Interviewer: What is the target?

Designer: An SRPBCC family protein from Actinomycetota. The binder is a nanobody, and every structure and binding outcome here is computed rather than measured.

Interviewer: The target sequence is: MTRQEASSVVDLPVEHVYARLSAVEEWPRFLTGVRTVRRTSFERFVFTVTGGVDGPGRTRDVEVAVGHHPKEHRIAWHALAGPAFDGELRMAEAGPGHTRVALTLVAEPAGFLAGVSEMVGATSPAAVLDVQRLEELLTTPAG

The starting nanobody is: EVQLVESGGGVVQPGGSLRLSCVASRIPFSYTTFAWYRQTPGNQRDWLATITPTGITNYADSVKGRFTVSRDNAKNTVYLQMNSLRPEDTALYYCRDEYLGYWGQGTLVTVSS

This is the structural model for those sequences.
């Protein structure tokens, strides 16, 4: 298993950033390697992820429990079964009107992280957090 | 602080339709995910449908194909269109913001002949 960390600063207040990132179904737009997210119940979701033991370009479904911690501006999740896919998004003020978004991810290294690196042409699993797409999501009005 | 007010509940015959509304205030509505739940006496609230800021929707299997969630950001309102209602849909219906986790007061739907 590989623990990876990535962070970026976005030009938005922390409450705005947290509100947008609490929409777990929208995470495929900025988490490279997560193709879809579907809610199945209160705080339960199915993520369709790339990679795994079946080779690059293949996908698999991972059932995930997500915890929302709004007072800490923190969202954490873990895979309920199968290969590790656990993580955390944490948001903190980084100056007036600015937020640091930090991702921590623990994932099966032979599957998920390898598939993501191939997909984006990067040599590092830190490419999971697509900062450009994150900023586009957060600065684009909803609807 | 955050206030969610449901309305549109009532009594309807089996096979009928109702449209529920949830008006939200004091929340960044256009950036917030909302969900509908329902509750029968003595039971936990069951998740029914979710709608995200960009309009992504998800439904519980029990209501998929019969219920439709939508939103109007200009009116700070979330809707639940309920079609082909059955007696087992009788419940108190709640909206919830999935940002801070506030609940509305609920609106009662009764499906009976």
């Amino acid at each position: 298993m590989t623990r990876q960390e990535a962070s970026s600063v976005v030009d938005l207040p922390v409450e705005h950033v947290y509100a947008r990132l609490s929409a777990v179904e929208e995470w495929p737009r900025f988490l490279t390697g997560v193709r879809t997210v579907r809610r199945t119940s209160f705080e339960r979701f199915v993520f369709t992820v790339t990679g795994g033991v079946d080779g690059p370009g293949r996908t698999r479904d991972v059932e995930v429990a997500v915890g929302h911690h709004p007072k800490e501006h923190r969202i954490a999740w873990h895979a309920l079964a199968g290969p590790a896919f656990d993580g955390e998004l944490r948001m903190a003020e980084a100056g007036p009107g600015h937020t640091r978004v930090a991702l921590t991810l623990v994932a099966e290294p032979a599957g998920f992280l390898a598939g993501v690196s191939e997909m984006v042409g990067a040599t590092s699993p830190a490419a999971v957090l697509d900062v450009q797409r994150l900023e586009e999501l957060l600065t684009t009005p909803a609807g | 602080e955050v206030q969610l007010v449901e309305s549109g509940g009532g009594v309807v015959q089996p096979g009928g339709s109702l449209r529920l509304s949830c008006v939200a205030s004091r929340i960044p509505f256009s950036y917030t995910t909302f969900a509908w739940y329902r509750q029968t006496p003595g039971n936990q609230r069951d998740w029914l449908a979710t709608i995200t800021p960009t309009g992504i929707t998800n439904y519980a299997d029990s209501v998929k194909g019969r219920f439709t969630v939508s939103r109007d950001n200009a009116k700070n309102t979330v809707y639940l269109q309920m079609n082909s209602l059955r007696p087992e849909d009788t419940a108190l219906y709640y909206c919830r913001d999935e940002y801070l986790g506030y609940w509305g007061q609920g609106t009662l739907v009764t499906v009976s002949s």

Where do they meet?

Designer: At a site combining the target's helical residues Y18, R20, E25 and E26 with a strand around R39 and the loop residue F42. Numbering runs sequentially along each chain, without an antibody scheme. Each variant is built on and compared with the template, the best design so far.

Interviewer: After P53->K in CDR2 and Y99->H in CDR3, does the binder attach better?

Designer: P53 grazes the target around R20 and E26, while Y99 hydrogen-bonds to target E15 and rests on Y18 and A19. The variant is predicted to attach far less well. It has no reliable pose, and neither replacement can be blamed alone.

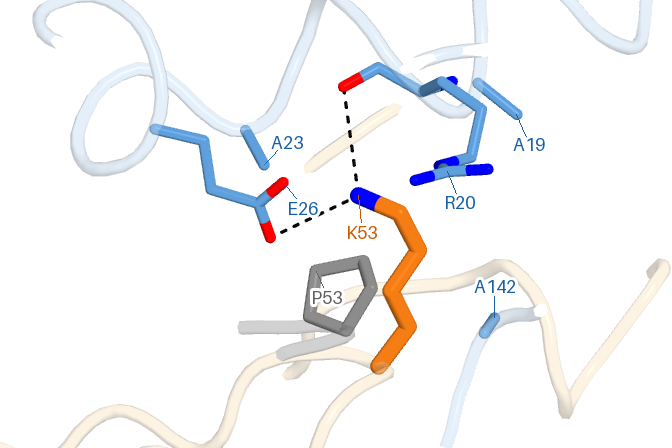
P53->K near target R20 and E26, with the old side chain gray, the new one orange and target residues blue. In every panel, a dashed line is a polar contact in that particular model; a bond that most other predictions lack is treated as absent in the text.

Interviewer: Is P53->L alone predicted to strengthen or weaken binding?

Designer: Replacing that loosely touching proline is predicted to strengthen it, so L53 enters the template. Leucine lies against target R20 and E26, probably covering the nonpolar stems of these charged side chains, although binder T50, T54 and I56 give up some contacts.

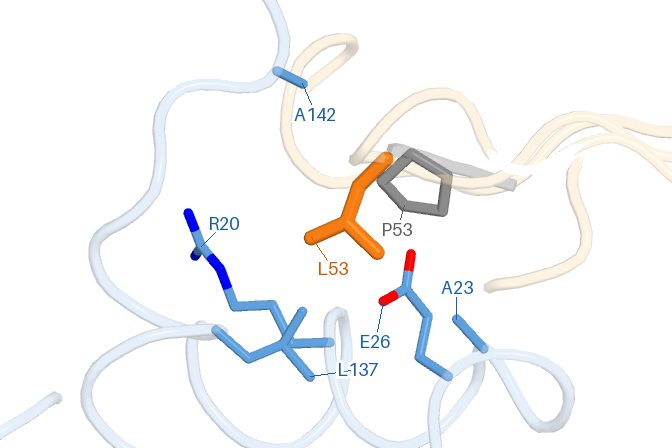
P53->L near target R20, A23 and E26.

Interviewer: Does Y99->F reduce affinity?

Designer: In this template, Y99 rests on target Y18 and A19. Yes, predicted affinity falls sharply, and no dependable pose emerges. Phenylalanine lacks only the hydroxyl, but the hydrogen bond to target E15 is already absent, so the contacts don't explain the loss.

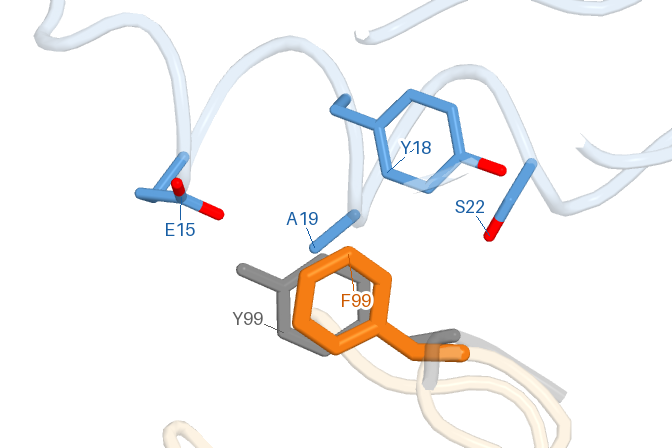
Y99->F near target E15, Y18 and A19.

Interviewer: Can Y99->G be regarded as beneficial?

Designer: It removes the whole ring from target Y18 and A19. Yes, it is predicted to benefit binding, and G99 is kept. Its backbone hydrogen-bonds to target Y18, and binder T54, I56 and N58 gain contacts. Glycine's flexibility may let CDR3 settle closer.

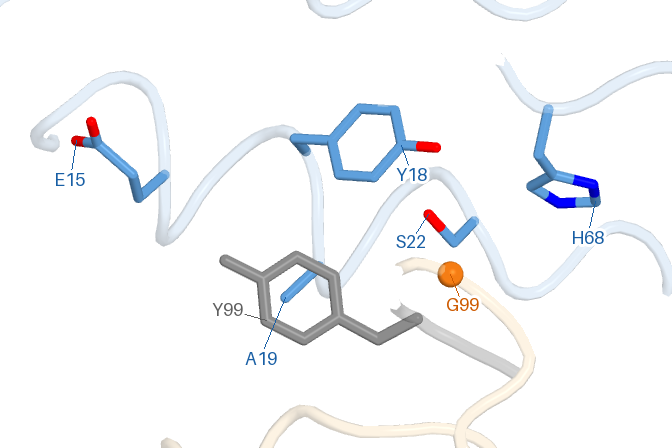
Y99->G near target Y18, A19 and S22.

Interviewer: Is binding worse or better with G99->H?

Designer: G99 holds that backbone bond to target Y18. Predicted binding is far worse, with no trustworthy pose. Histidine may restrict the loop, though bulk alone cannot be the reason, since tyrosine is accommodated here.

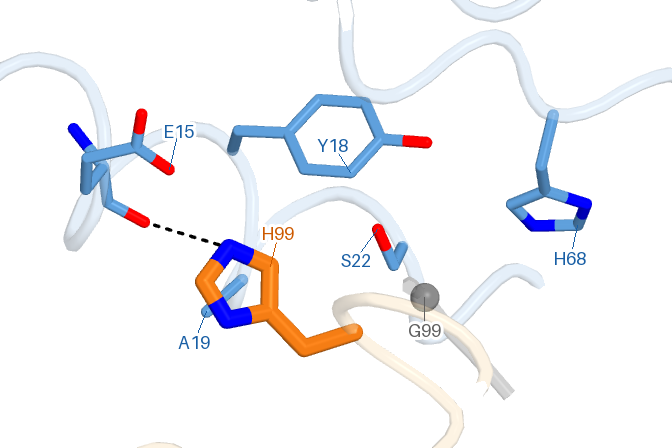
G99->H near target Y18, S22 and H68.

Interviewer: With N58->Q and L100->M together, does the binder attach better?

Designer: In CDR2, N58 hydrogen-bonds to target E25 and leans on R39; in CDR3, L100 touches target Y18. Yes, modelled attachment improves, and both join the template. Q58 lies against target E25 and R38 and hydrogen-bonds to the backbone of V37 and R39, while M100 touches target Y18 and P70. Extra reach may help both, but their contributions cannot be separated.

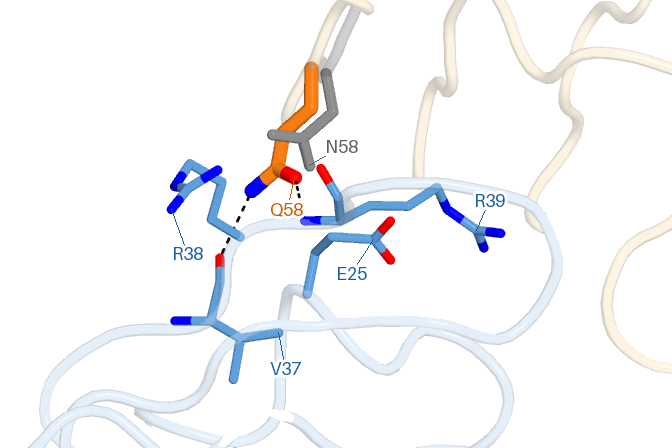
N58->Q near target E25, V37, R38 and R39.

Interviewer: Do S30->Y and Q58->V strengthen or weaken binding?

Designer: S30, in CDR1, only brushes target A142, while Q58 bonds to the target strand. The pair is predicted to weaken binding greatly, leaving the pose uncertain. Valine cannot make glutamine's side-chain hydrogen bonds, and tyrosine might crowd the edge of the site; either could be responsible.

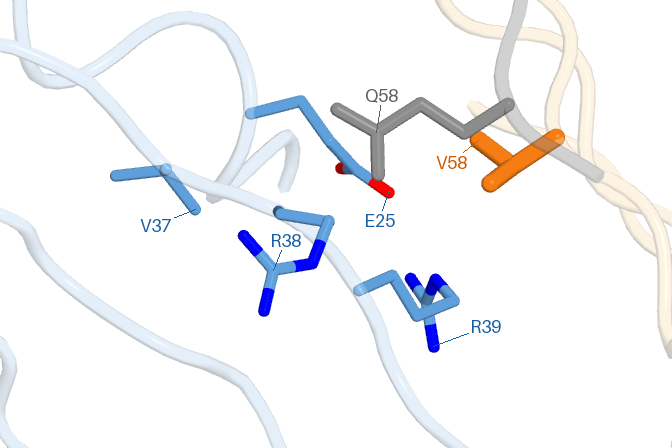
Q58->V near target V37, R38 and R39.

Interviewer: Does the reversal L53->P reduce affinity?

Designer: L53 sits against target R20 and E26. No, predicted affinity seems steady, and the template keeps leucine. Proline now contacts target R20 and makes a backbone-to-backbone hydrogen bond with G143. Binder P28 also meets target H16, and binder I56 meets target E25. These gains may compensate, suggesting that leucine's advantage depends on its surroundings.

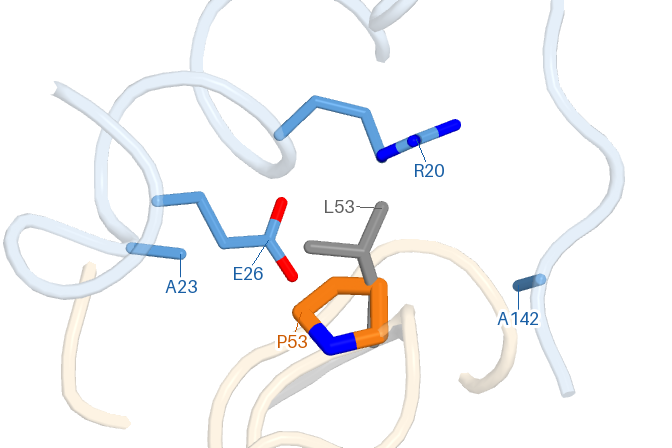
L53->P near target R20, E26 and A142.

Interviewer: Is T52->N beneficial for engaging the target?

Designer: T52, in CDR2, nestles among target A23, E25 and E26 and hydrogen-bonds to E26. No, it is predicted to be highly detrimental. Asparagine keeps the bond but loses the packing, and binder T33, T54 and I56 lose packing too. Threonine's compact branch probably supplies a fit that polarity alone cannot.

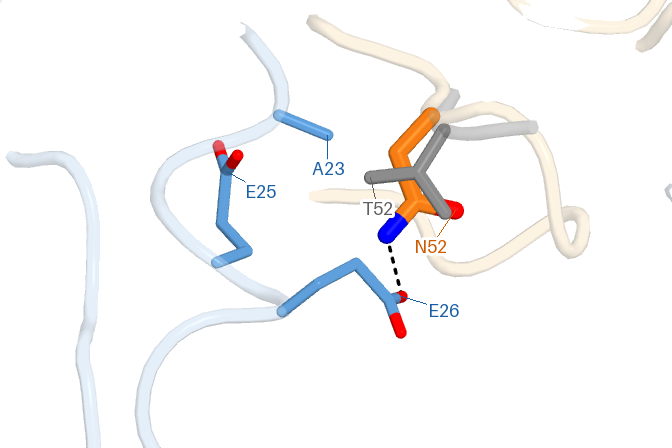
T52->N near target A23, E25 and E26.

Interviewer: Is binding worse or better with Y31->W and Q58->E?

Designer: Y31, in CDR1, lies on target R20; Q58 touches target E25 and R38 and bonds to the strand. Computed binding is much worse. W31 keeps target R20 and adds P141, but E58 retains only target R38, and binder T33 leaves target A23. Glutamate lacks the amide's hydrogen-bond donor and may repel target E25, though tryptophan could share the blame.

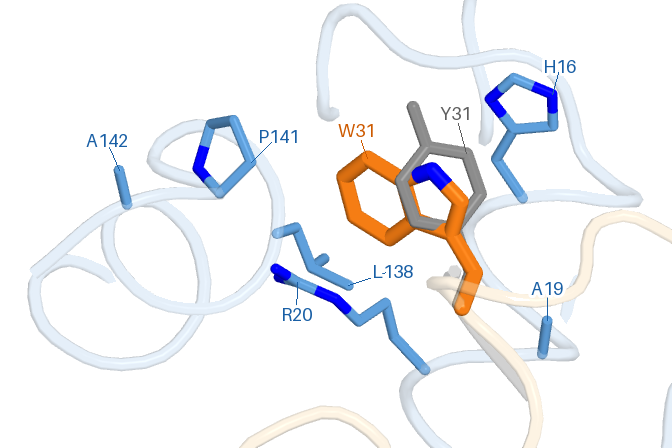
Y31->W near target R20 and P141.

Interviewer: After T54->H and Q58->F, does the binder attach better?

Designer: T54 touches and hydrogen-bonds to target E26, and Q58 holds the target strand. No, it is expected to attach far less well. The pose changes: H54 sits by target A79, P83 and A84, bonding to D86 and the G82 backbone, while F58 meets target G87, E88 and T104. Losing both polar anchors may disfavor the original site.

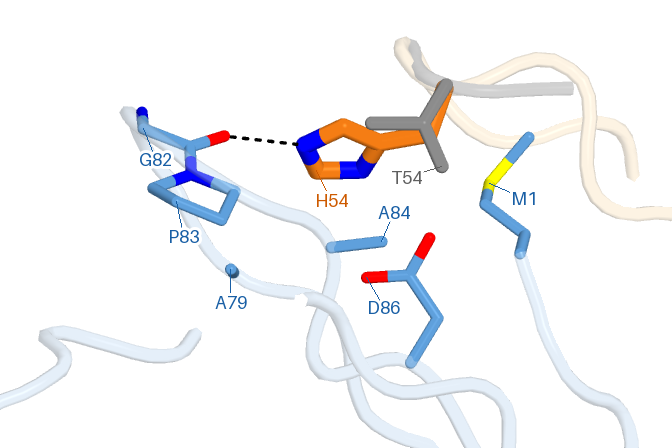
T54->H near target G82, P83 and D86, with the old binder laid onto the new pose.

Interviewer: Are S30->N and R96->D predicted to strengthen or weaken binding?

Designer: S30 skims target A142, and R96, in CDR3, rests on target F42. They are predicted to weaken it severely. N30 remains peripheral, and D96 hardly reaches target F42, which binder W103 now touches. Binder E98 comes near the like-charged target E25, while binder T52, I56 and M100 lose contacts. Arginine's long, cationic side chain plausibly suits an aromatic ring better, but that replacement is not isolated.

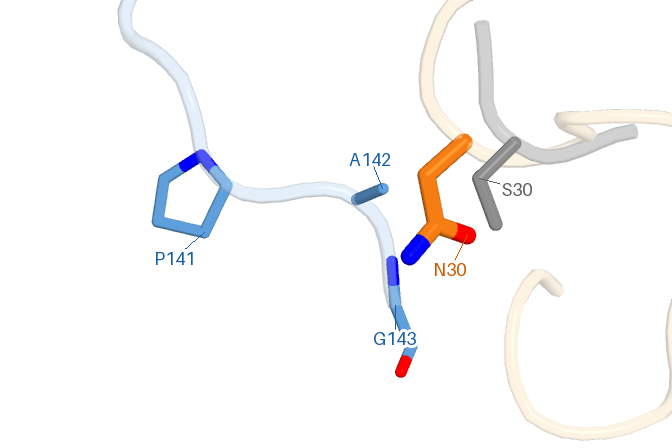
S30->N near target P141, A142 and G143.

Interviewer: Does T50->Y reduce affinity?

Designer: T50, in CDR2, hydrogen-bonds to target R39. Yes, modelled affinity drops steeply, without a credible pose. A large ring may not fit where binder W47 and E98 also gather around that arginine.

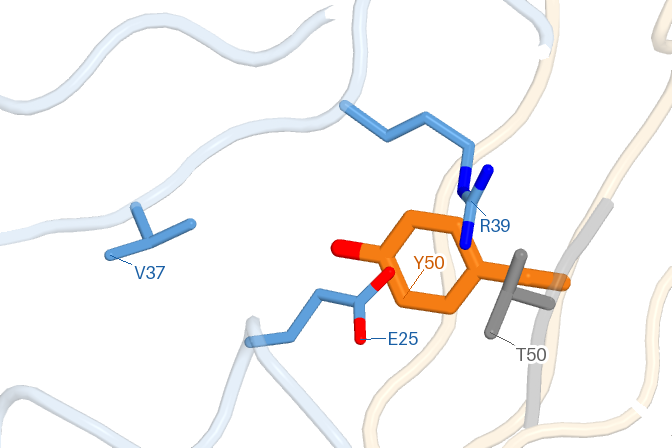
T50->Y near target E25, V37 and R39.

Interviewer: Can T52->Q be considered beneficial?

Designer: T52 fits against target A23, E25 and E26, bonding to the last. No, it is predicted to harm binding greatly, and the placement is unresolved. As with asparagine, a longer amide probably cannot reproduce threonine's close fit.

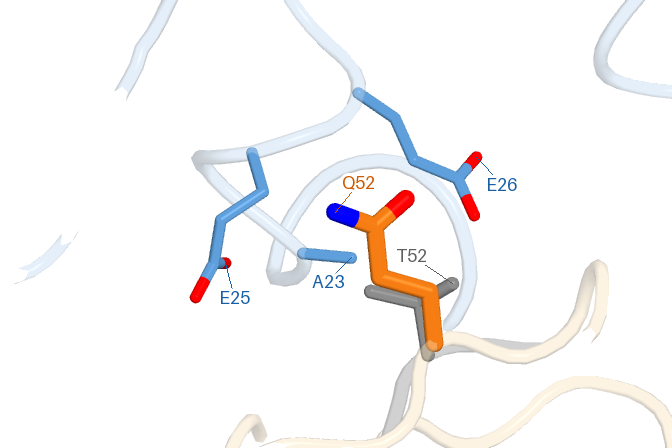
T52->Q near target A23, E25 and E26.

Interviewer: Is binding worse or better with Y31->R?

Designer: Y31 lies against target R20. Predicted binding is far worse, and no convincing pose appears. The likely cost is exchanging an aromatic partner for a positive charge beside another arginine.

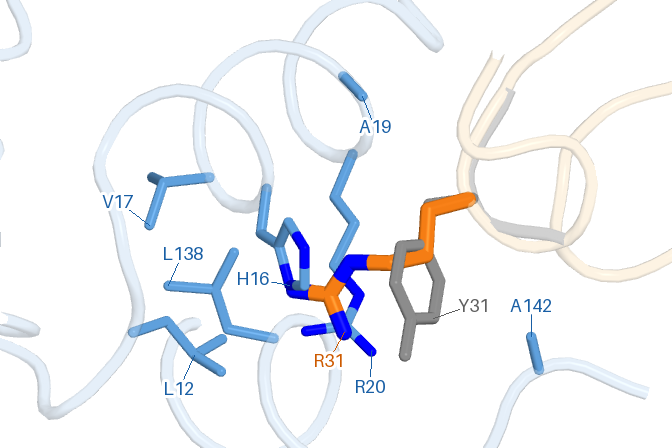
Y31->R near target H16 and R20, with the variant laid onto the earlier design's pose.

Interviewer: Which design is best overall?

Designer: The template carrying P53->L, N58->Q, Y99->G and L100->M. It is predicted to bind far better than the start, with a confidently modelled interface. Its sequence is: EVQLVESGGGVVQPGGSLRLSCVASRIPFSYTTFAWYRQTPGNQRDWLATITLTGITQYADSVKGRFTVSRDNAKNTVYLQMNSLRPEDTALYYCRDEGMGYWGQGTLVTVSS

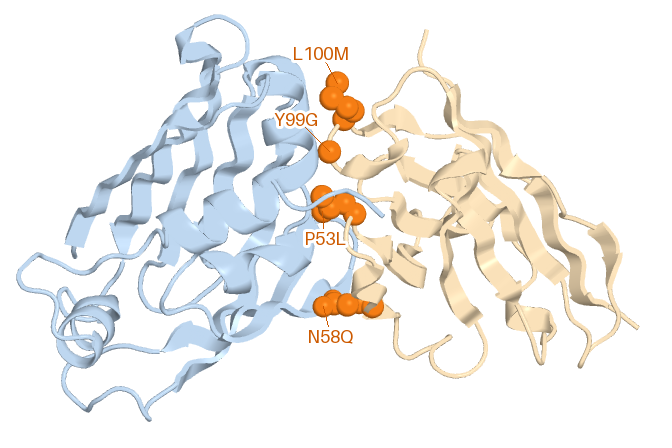
The final complex, with the target pale blue, the binder pale orange and side chains that differ from the start as orange spheres.

Interviewer: What does this target want from a binder?

Designer: Along the target's helical surface, the predictions favor compact hydroxyl-bearing residues, binder T52 and T54, bonding to target E26. Against target R20 they favor aromatic Y31 and a nonpolar residue at binder position 53, either leucine or, in the final setting, proline. Beside target Y18, they favor binder G99 for its backbone bond, with flexible M100 extending to target P70.

At the strand, they favor binder Q58's long, neutral amide bonding to the target backbone. Target R39 takes a hydrogen bond from binder T50, a salt bridge from E98 and packing from W47, while target F42 rests against binder Y37 and R96. Binder Y37, W47 and E98 are never varied, so their roles are inferred from contacts alone.

The predictions argue against amides at binder position 52, tyrosine at 50, arginine at 31, and phenylalanine or histidine at 99. Giving up binder T54, Q58 or R96 also looks risky, though that evidence comes only from paired replacements.